Engineer: The target is a GCN5-related N-acetyltransferase from Paludibacter, possibly one domain of it.

Target sequence: MLSFHRINNVSDLLFSNLFNLYALAFPTAERRTWAGLEYELNYEKRFFAQAILRDEKFVGLLNYWTFDRFFYIEHFAVSPTMRDQHIGTEALKMFKEQTKLPVVFEVEMPVDTTAIRRIQFYERLGFSVISHNYAQPPYEGDDFLIPMQLMCNDKHFAETHFGLIKETLYDKVYHYKEDRPLTPKEELESS

Starting minibinder: MDDDDDDDEDELPIDFIRSLPEEAKADALEFLGRDDVEDITHADARRFIRELRSQPLIKGPSFDD

A model of the two together, with the target as the first chain:
Amino acid sequence: MLSFHRINNVSDLLFSNLFNLYALAFPTAERRTWAGLEYELNYEKRFFAQAILRDEKFVGLLNYWTFDRFFYIEHFAVSPTMRDQHIGTEALKMFKEQTKLPVVFEVEMPVDTTAIRRIQFYERLGFSVISHNYAQPPYEGDDFLIPMQLMCNDKHFAETHFGLIKETLYDKVYHYKEDRPLTPKEELESS
Amino acid sequence: MDDDDDDDEDELPIDFIRSLPEEAKADALEFLGRDDVEDITHADARRFIRELRSQPLIKGPSFDD
Repeated sequence: MLSFHRINNVSDLLFSNLFNLYALAFPTAERRTWAGLEYELNYEKRFFAQAILRDEKFVGLLNYWTFDRFFYIEHFAVSPTMRDQHIGTEALKMFKEQTKLPVVFEVEMPVDTTAIRRIQFYERLGFSVISHNYAQPPYEGDDFLIPMQLMCNDKHFAETHFGLIKETLYDKVYHYKEDRPLTPKEELESS
Repeated sequence: MDDDDDDDEDELPIDFIRSLPEEAKADALEFLGRDDVEDITHADARRFIRELRSQPLIKGPSFDD
């Protein structure tokens, strides 16, 4: 049976398992460093890192933020196993049932078969691609924005409140200010 | 303790598999077709990464063509 185990600090016995999967699954441009995660755990009251457990054994991670009008999944990964191929489905269903607000997350652009299959997987779970152009801000620094799409299980909310969602993520998650001249990547977002 | 600069894909999956609880380690070995974690090769590590990144990730990289 799946459960979530909240990790409150880097001394948690499961933090190494979580970070190792995290570093393996996500490129450095799309994740935080060890020190970055430690900072979020210590100082960001809206941020939650959690291990996904099956029968008390580590099988994945689901890191998320709670905001006034929506939940944001920042990172989700499941360890590959041959024993149970439905862990991702069960974990996302369990998370949705525990939240009372729309759930929002970023997905990469559908430029290859894997990206398209991920979007289709989330669509089968009740999430929709949001029609507005979006780009992920860089983690800590002046790197380029990364074109992405938002998905949400409440399409009407996300389409209607896209500006609120974007401003919240840019400000609270990425600490990124957008009131400067557009970069080349940001020009792609406006097209 | 891993830093974000220690992202050698072949080395990380070998270390990750070795750190798993025994039942999860056995599942990984079965996926890779190996009997022992000491037999895991760099090709096995790349296959494990490919499988991991083919899972439903939020957010995850596209595979290279």

Analyst: Every structure and outcome here comes from a predictive model, with no binding measured.

Engineer: The first step changes the binder's leucine 12 to isoleucine, phenylalanine 16 to tryptophan and leucine 57 to alanine. What happens?

Analyst: The variant ranks lower, and the starting design remains the running best. There, Leu12 grazes the target's Leu24, and helical Phe16 rests on its Asn20, Leu21 and Leu24. The binder's loop residue Leu57 packs against the target's Ala25, Phe26, Ala77 and Arg118. Alanine would probably leave a gap there, but the variant has no reliable pose, and the mutations cannot be judged separately.

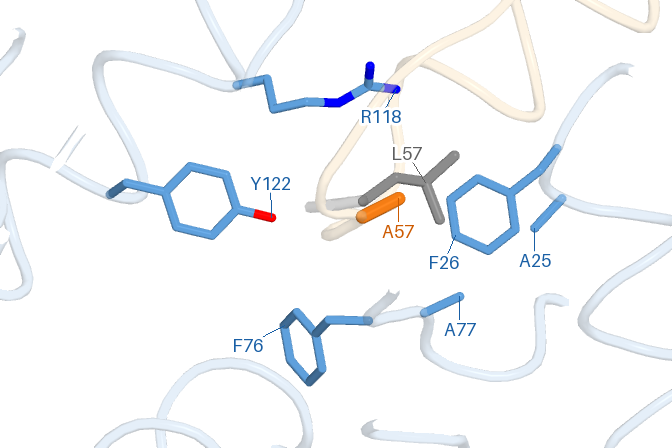
Leucine 57 to alanine near the target's Ala25, Phe26, Ala77 and Arg118, with the old side chain gray, the new one orange and target residues blue. In every panel, a dashed line is a polar contact in that particular model; the text follows the consensus of the predictions, so the two can differ.

Engineer: What about aspartate 2 to glycine, leucine 52 to alanine and isoleucine 58 to leucine?

Analyst: That is a poorer predicted binder, with an uncertain placement. Asp2 has no lasting target contact, but Leu52, in the fourth helix, covers the target's Leu21, Leu24, Ala25 and Pro80. Loop residue Ile58 sits against the target's Ile73, Phe76, Phe105 and Tyr122. Shrinking one hydrophobic anchor or reshaping the other could explain the loss.

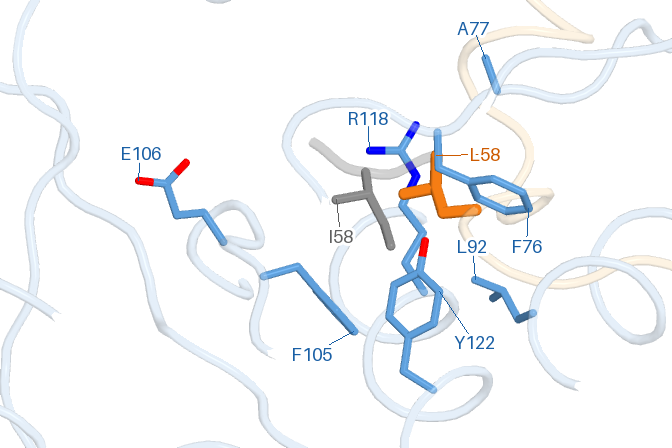
Isoleucine 58 to leucine, overlaid on the earlier pose, near the target's Phe76, Phe105 and Tyr122.

Engineer: And isoleucine 49 to serine, isoleucine 58 to methionine and phenylalanine 63 to tryptophan?

Analyst: Computed binding goes down, and no pose is dependable. In the running best, Ile49 packs on the target's Leu24 from the fourth helix, while Phe63, in the tail, just brushes its Asp112. Serine gives up a nonpolar contact, and methionine replaces a compact anchor with a flexible one. Either might matter, as might the tryptophan.

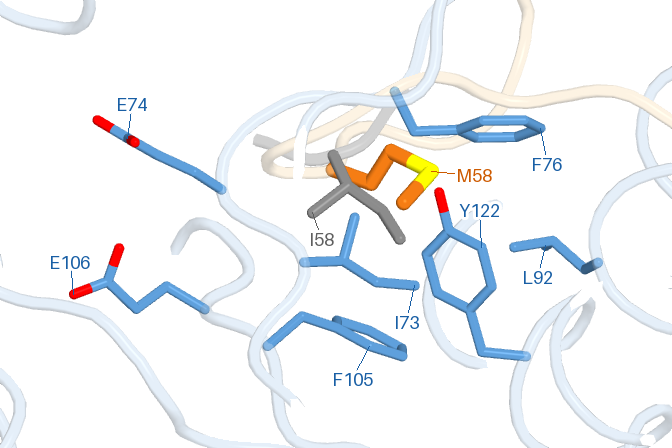
Isoleucine 58 to methionine, superimposed on the earlier pose, among the target's Ile73, Phe76, Phe105 and Tyr122.

Engineer: What does arginine 53 to aspartate do alone?

Analyst: It lowers the ranking. Arg53, at the end of the fourth helix, hydrogen-bonds to the backbone of the target's Leu24, while its own backbone bonds to the target's Arg118. Aspartate is shorter and cannot donate that side-chain bond to a carbonyl. This is a plausible cause, though the variant's pose is too uncertain to confirm it.

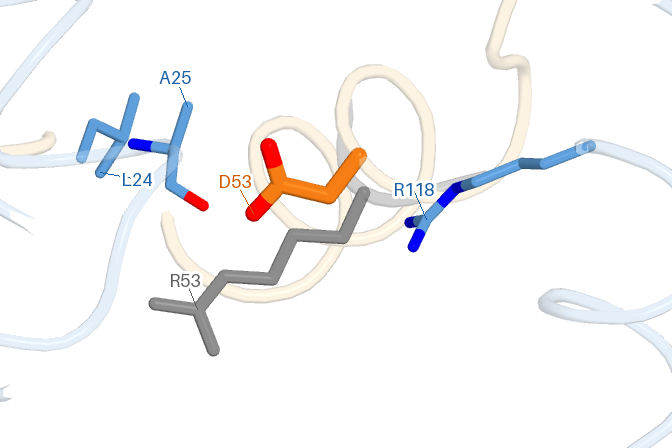
Arginine 53 to aspartate, laid onto the earlier pose, beside the target's Leu24, Ala25 and Arg118.

Engineer: How does isoleucine 58 to valine fare?

Analyst: It makes a poorer predicted binder, which the model cannot place with confidence. Besides its side-chain packing, Ile58 forms a backbone-to-backbone hydrogen bond with the target's Phe76. Valine keeps the branching but is one carbon shorter. Since this mutation stands alone, it suggests that the pocket needs filling quite precisely.

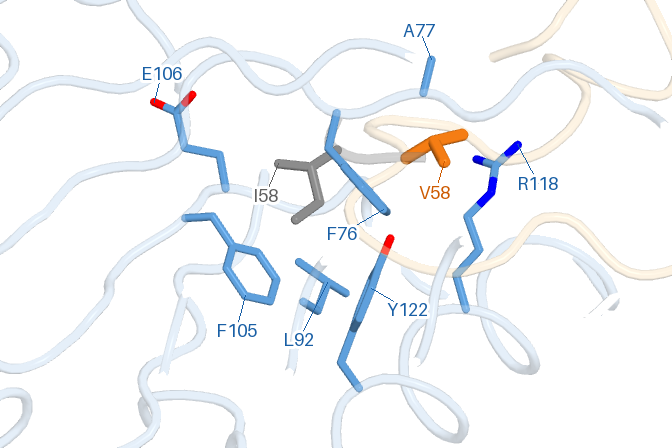
Valine in place of isoleucine 58, set on the earlier pose, with the target's Phe76, Phe105 and Tyr122.

Engineer: Suppose we combine aspartate 2 to methionine, leucine 57 to tyrosine and isoleucine 58 to tryptophan?

Analyst: The combination ranks lower and has no convincing pose. Position 2 has no steady contact to lose. Leu57 and Ile58, however, are both closely packed, and Leu57's backbone bonds to the target's Tyr122. Large rings might crowd the loop out of that site, though neither is tested alone.

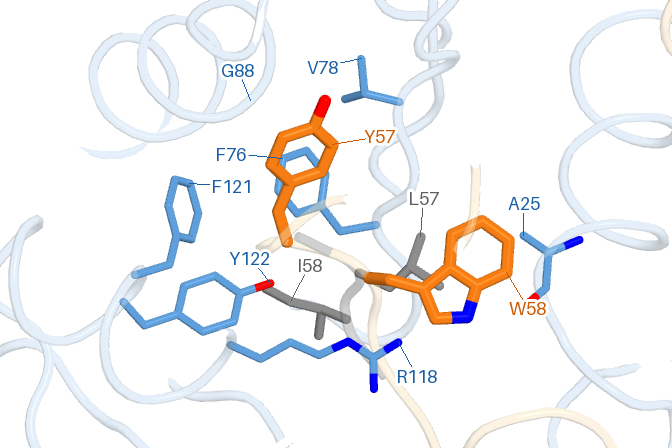
Leucine 57 to tyrosine and isoleucine 58 to tryptophan, near the target's Ala25, Phe76, Arg118 and Tyr122.

Engineer: What comes of isoleucine 49 to valine?

Analyst: Computed binding goes up, making this the running best. Valine only skims the target's Leu24, where isoleucine packs against it, and the binder's Phe31 gains contact with the target's Thr81. A smaller nonpolar side chain may let the helices settle differently, but the contacts do not clearly explain the gain.

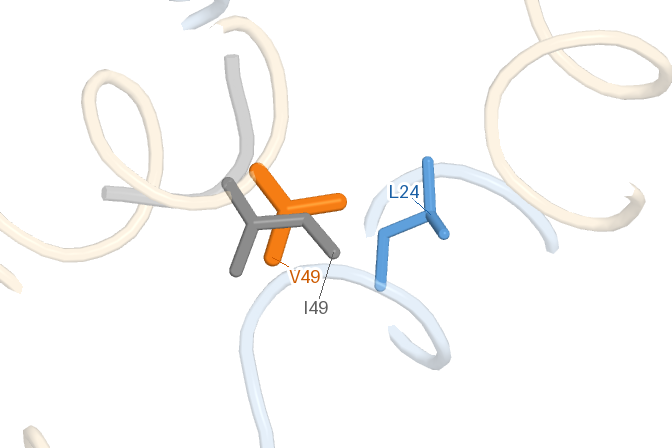
Isoleucine 49 to valine, next to the target's Leu24.

Engineer: With Val49 in place, how about serine 62 to tyrosine?

Analyst: The modelled interface deteriorates, so serine stays. This tail residue lightly touches the target's Glu108, Val111 and Asp112, whereas tyrosine packs on its Glu30. Meanwhile, the binder's Gln55 loses a backbone bond to the target's Arg118, and Pro61 leaves the target's Pro27. The ring seems to gain its contact by disturbing the surrounding loop.

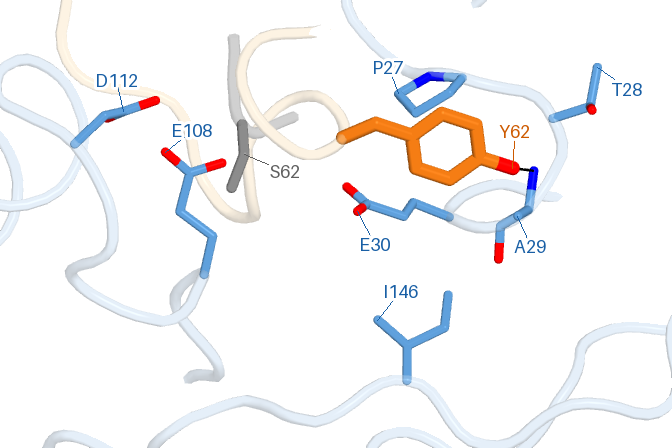
Serine 62 to tyrosine, with the target's Pro27, Glu30, Glu108 and Asp112.

Engineer: What about proline 56 to tyrosine with proline 61 to tyrosine?

Analyst: That is a far poorer predicted binder, with no trustworthy pose. In the running best, Pro56 lies against the target's Phe121 and Tyr122. Pro61 lies against its Pro27 and makes a backbone bond to its Arg118. Prolines restrict backbone motion, so these may hold the binding loop in shape. Lost rigidity or added bulk at either position could be responsible.

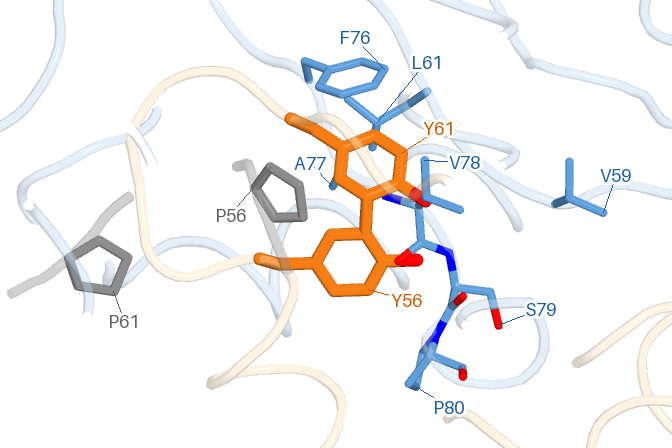
Prolines 56 and 61 to tyrosine, overlaid on the earlier pose, with the target's Phe76, Ala77, Val78 and Pro80.

Engineer: And proline 21 to leucine with alanine 24 to tyrosine?

Analyst: Computed binding drops sharply, and the placement becomes unreliable. The binder's Pro21, in the loop before the third helix, grazes the target's Asn17. Ala24, within that helix, packs on the target's Lys57. Removing proline may loosen the turn, or the rigid ring may not fit; this step cannot distinguish them.

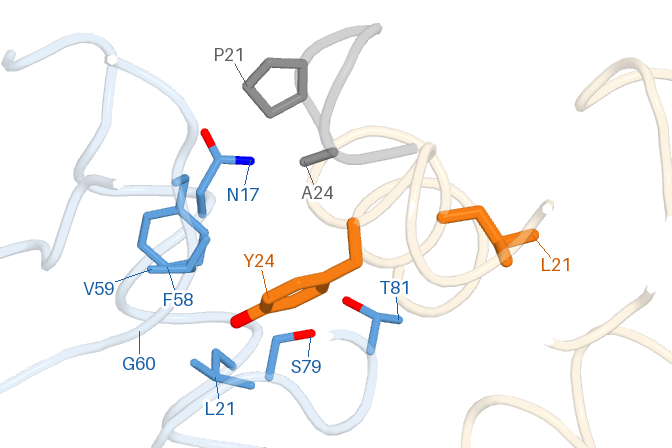
Alanine 24 to tyrosine and proline 21 to leucine, laid onto the earlier pose, near the target's Asn17, Leu21 and Phe58.

Engineer: What happens with phenylalanine 16 to leucine and alanine 24 to glutamine?

Analyst: The modelled interface improves, and both mutations join the running best. Leu16 packs on the target's Ala23 and Leu24, giving up phenylalanine's contacts with Asn20 and Leu21. Gln24 trades alanine's contact with the target's Lys57 for packing on Asn17 and Phe58, and hydrogen-bonds to Asn17. A flexible amide plausibly suits this partly polar patch, though neither mutation is isolated.

Elsewhere, the binder's Ile17, Arg53 and Pro56 gain packing on the target's Leu24, Pro27 and Gly88, respectively. Its Phe31 leaves the target's Pro80, and Arg53 and Gln55 lose their bonds to the target's Leu24 and Arg118, so the binder appears to shift.

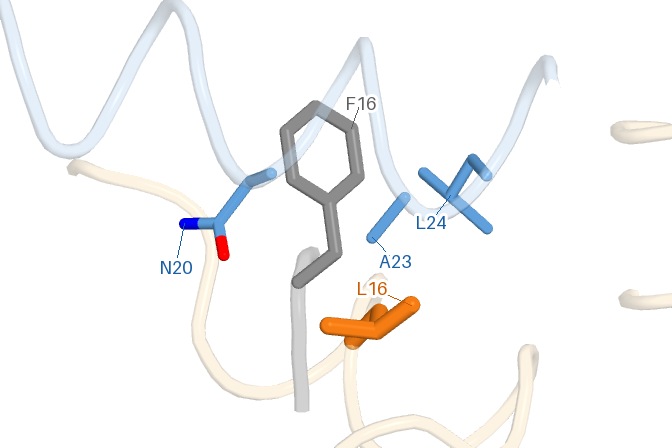
Phenylalanine 16 to leucine, with the old binder laid onto the new pose, beside the target's Asn20, Ala23 and Leu24.

Engineer: From there, what does leucine 57 to glutamine do?

Analyst: It ranks lower, so leucine is kept. Glutamine retains the contact with the target's Ala77 and the backbone bond to Tyr122, and adds a bond to Ala25's backbone. But packing on the target's Phe26 and Arg118 disappears. Along the loop, the binder's Gly60 and Ser62 find new contacts, while Lys59 stops packing on the target's Glu106 and Pro56 leaves its Gly88. The new interactions apparently cannot replace leucine's hydrophobic fit.

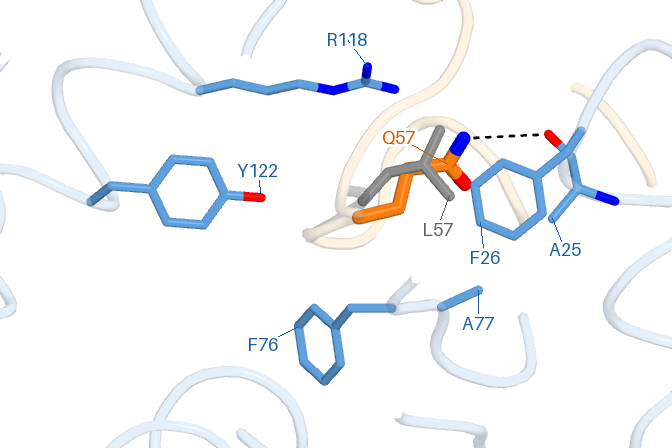
Leucine 57 to glutamine, among the target's Ala25, Phe26, Ala77, Arg118 and Tyr122.

Engineer: How about valine 49 to leucine with leucine 57 to phenylalanine?

Analyst: This pair ranks much lower and yields no credible pose. Val49 has only slight contact with the target's Leu24, while Leu57 nestles against its Phe26, Ala77 and Arg118. Both replacements are hydrophobic but larger, so shape may matter as much as greasiness. The loss cannot be assigned to either alone.

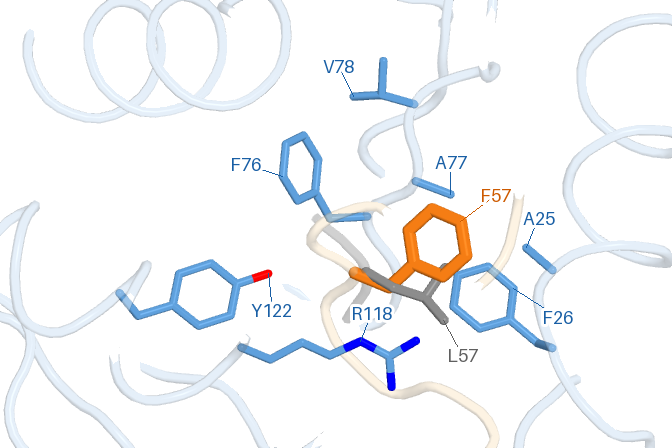
Leucine 57 to phenylalanine, near the target's Phe26, Ala77, Arg118 and Tyr122.

Engineer: What about glutamate 23 to glutamine, aspartate 27 to glutamate and phenylalanine 48 to tyrosine?

Analyst: Together they give a better predicted binder, which becomes the running best. In the third helix, Gln23 keeps its packing on the target's Lys57 and adds both packing on Phe58 and a hydrogen bond to its backbone. Neighboring Gln24 gains a bond to the backbone of the target's Asn17. Glu27 still touches the target's Thr81 but lacks aspartate's salt bridge to Lys57. In the fourth helix, Tyr48 holds the target's Leu24 and Pro80 while losing Thr81. The amide bonds may outweigh those losses, but no single mutation can take the credit.

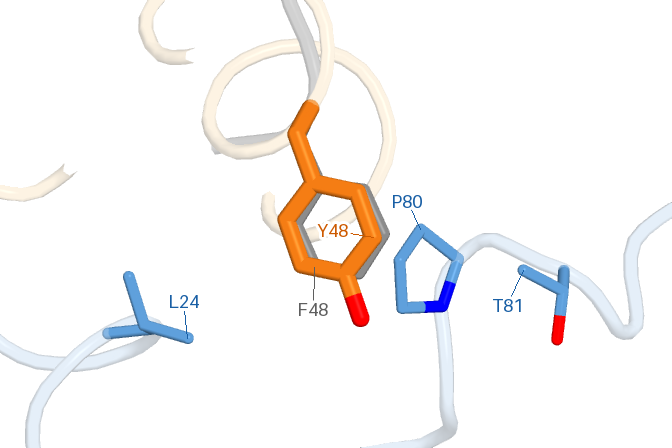
Phenylalanine 48 to tyrosine, beside the target's Leu24, Pro80 and Thr81.

Engineer: And alanine 28 to serine with glycine 60 to arginine?

Analyst: Computed binding goes down, and neither is kept. Helical position 28 only grazes the target's Thr81 either way. In the loop, Arg60 brushes the target's Glu30, Glu108 and Met148 without forming a salt bridge, much as glycine brushes Glu30, Glu108 and Arg118. The binder's Lys59 even gains a bond to the target's Tyr139, so the contacts leave the decline unexplained.

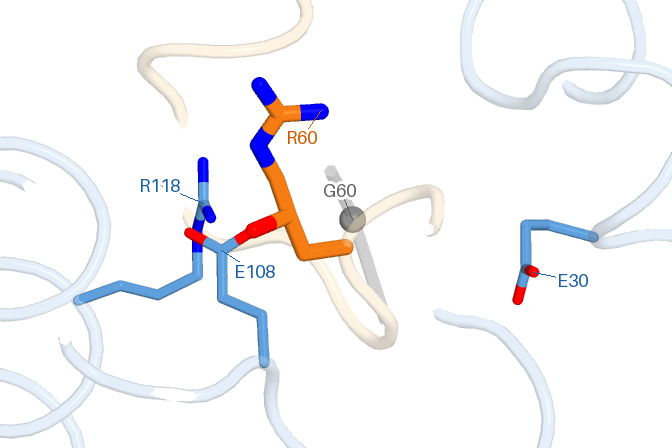
Glycine 60 to arginine, with the target's Glu30, Glu108 and Arg118.

Engineer: Which design is best overall?

Analyst: The one carrying Leu16, Gln23, Gln24, Glu27, Tyr48 and Val49. It ranks far above the start, with a confidently predicted interface.

Its sequence: MDDDDDDDEDELPIDLIRSLPEQQKAEALEFLGRDDVEDITHADARRYVRELRSQPLIKGPSFDD

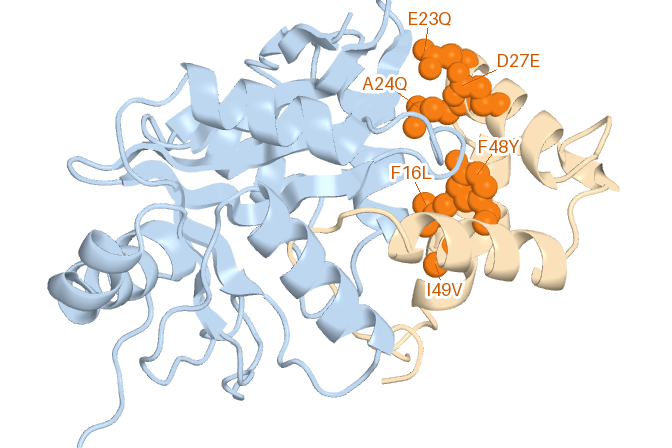
The final complex, with the target pale blue, the binder pale orange and side chains that differ from the start as orange spheres.

Engineer: So what does this target want from a binder?

Analyst: The predictions favor a closely fitted loop. The binder's Leu57 packs by the target's Phe26 and Ala77, and Ile58 fills the pocket around Phe76 and Phe105. Lys59 forms a salt bridge with the target's Glu106 and hydrogen bonds with Gln136 and Tyr174, though it is never varied. Prolines 56 and 61 flank these residues.

On the helices, the predictions favor hydrophobic cover for the target's Leu24 and Pro80 region, supplied by the binder's Leu16, Ile17, Tyr48 and Leu52, with the smaller valine at 49. They also favor arginine at 53, reaching the target's backbone, and designs with glutamines at 23 and 24, facing its Phe58 and Asn17.

The clearest things to avoid, each tested alone, are aspartate at 53, glutamine at 57, valine at 58 and tyrosine at 62. Other replacements at 57 and 58, and loss of the prolines at 21, 56 and 61, also rank lower, but are tested only in combinations.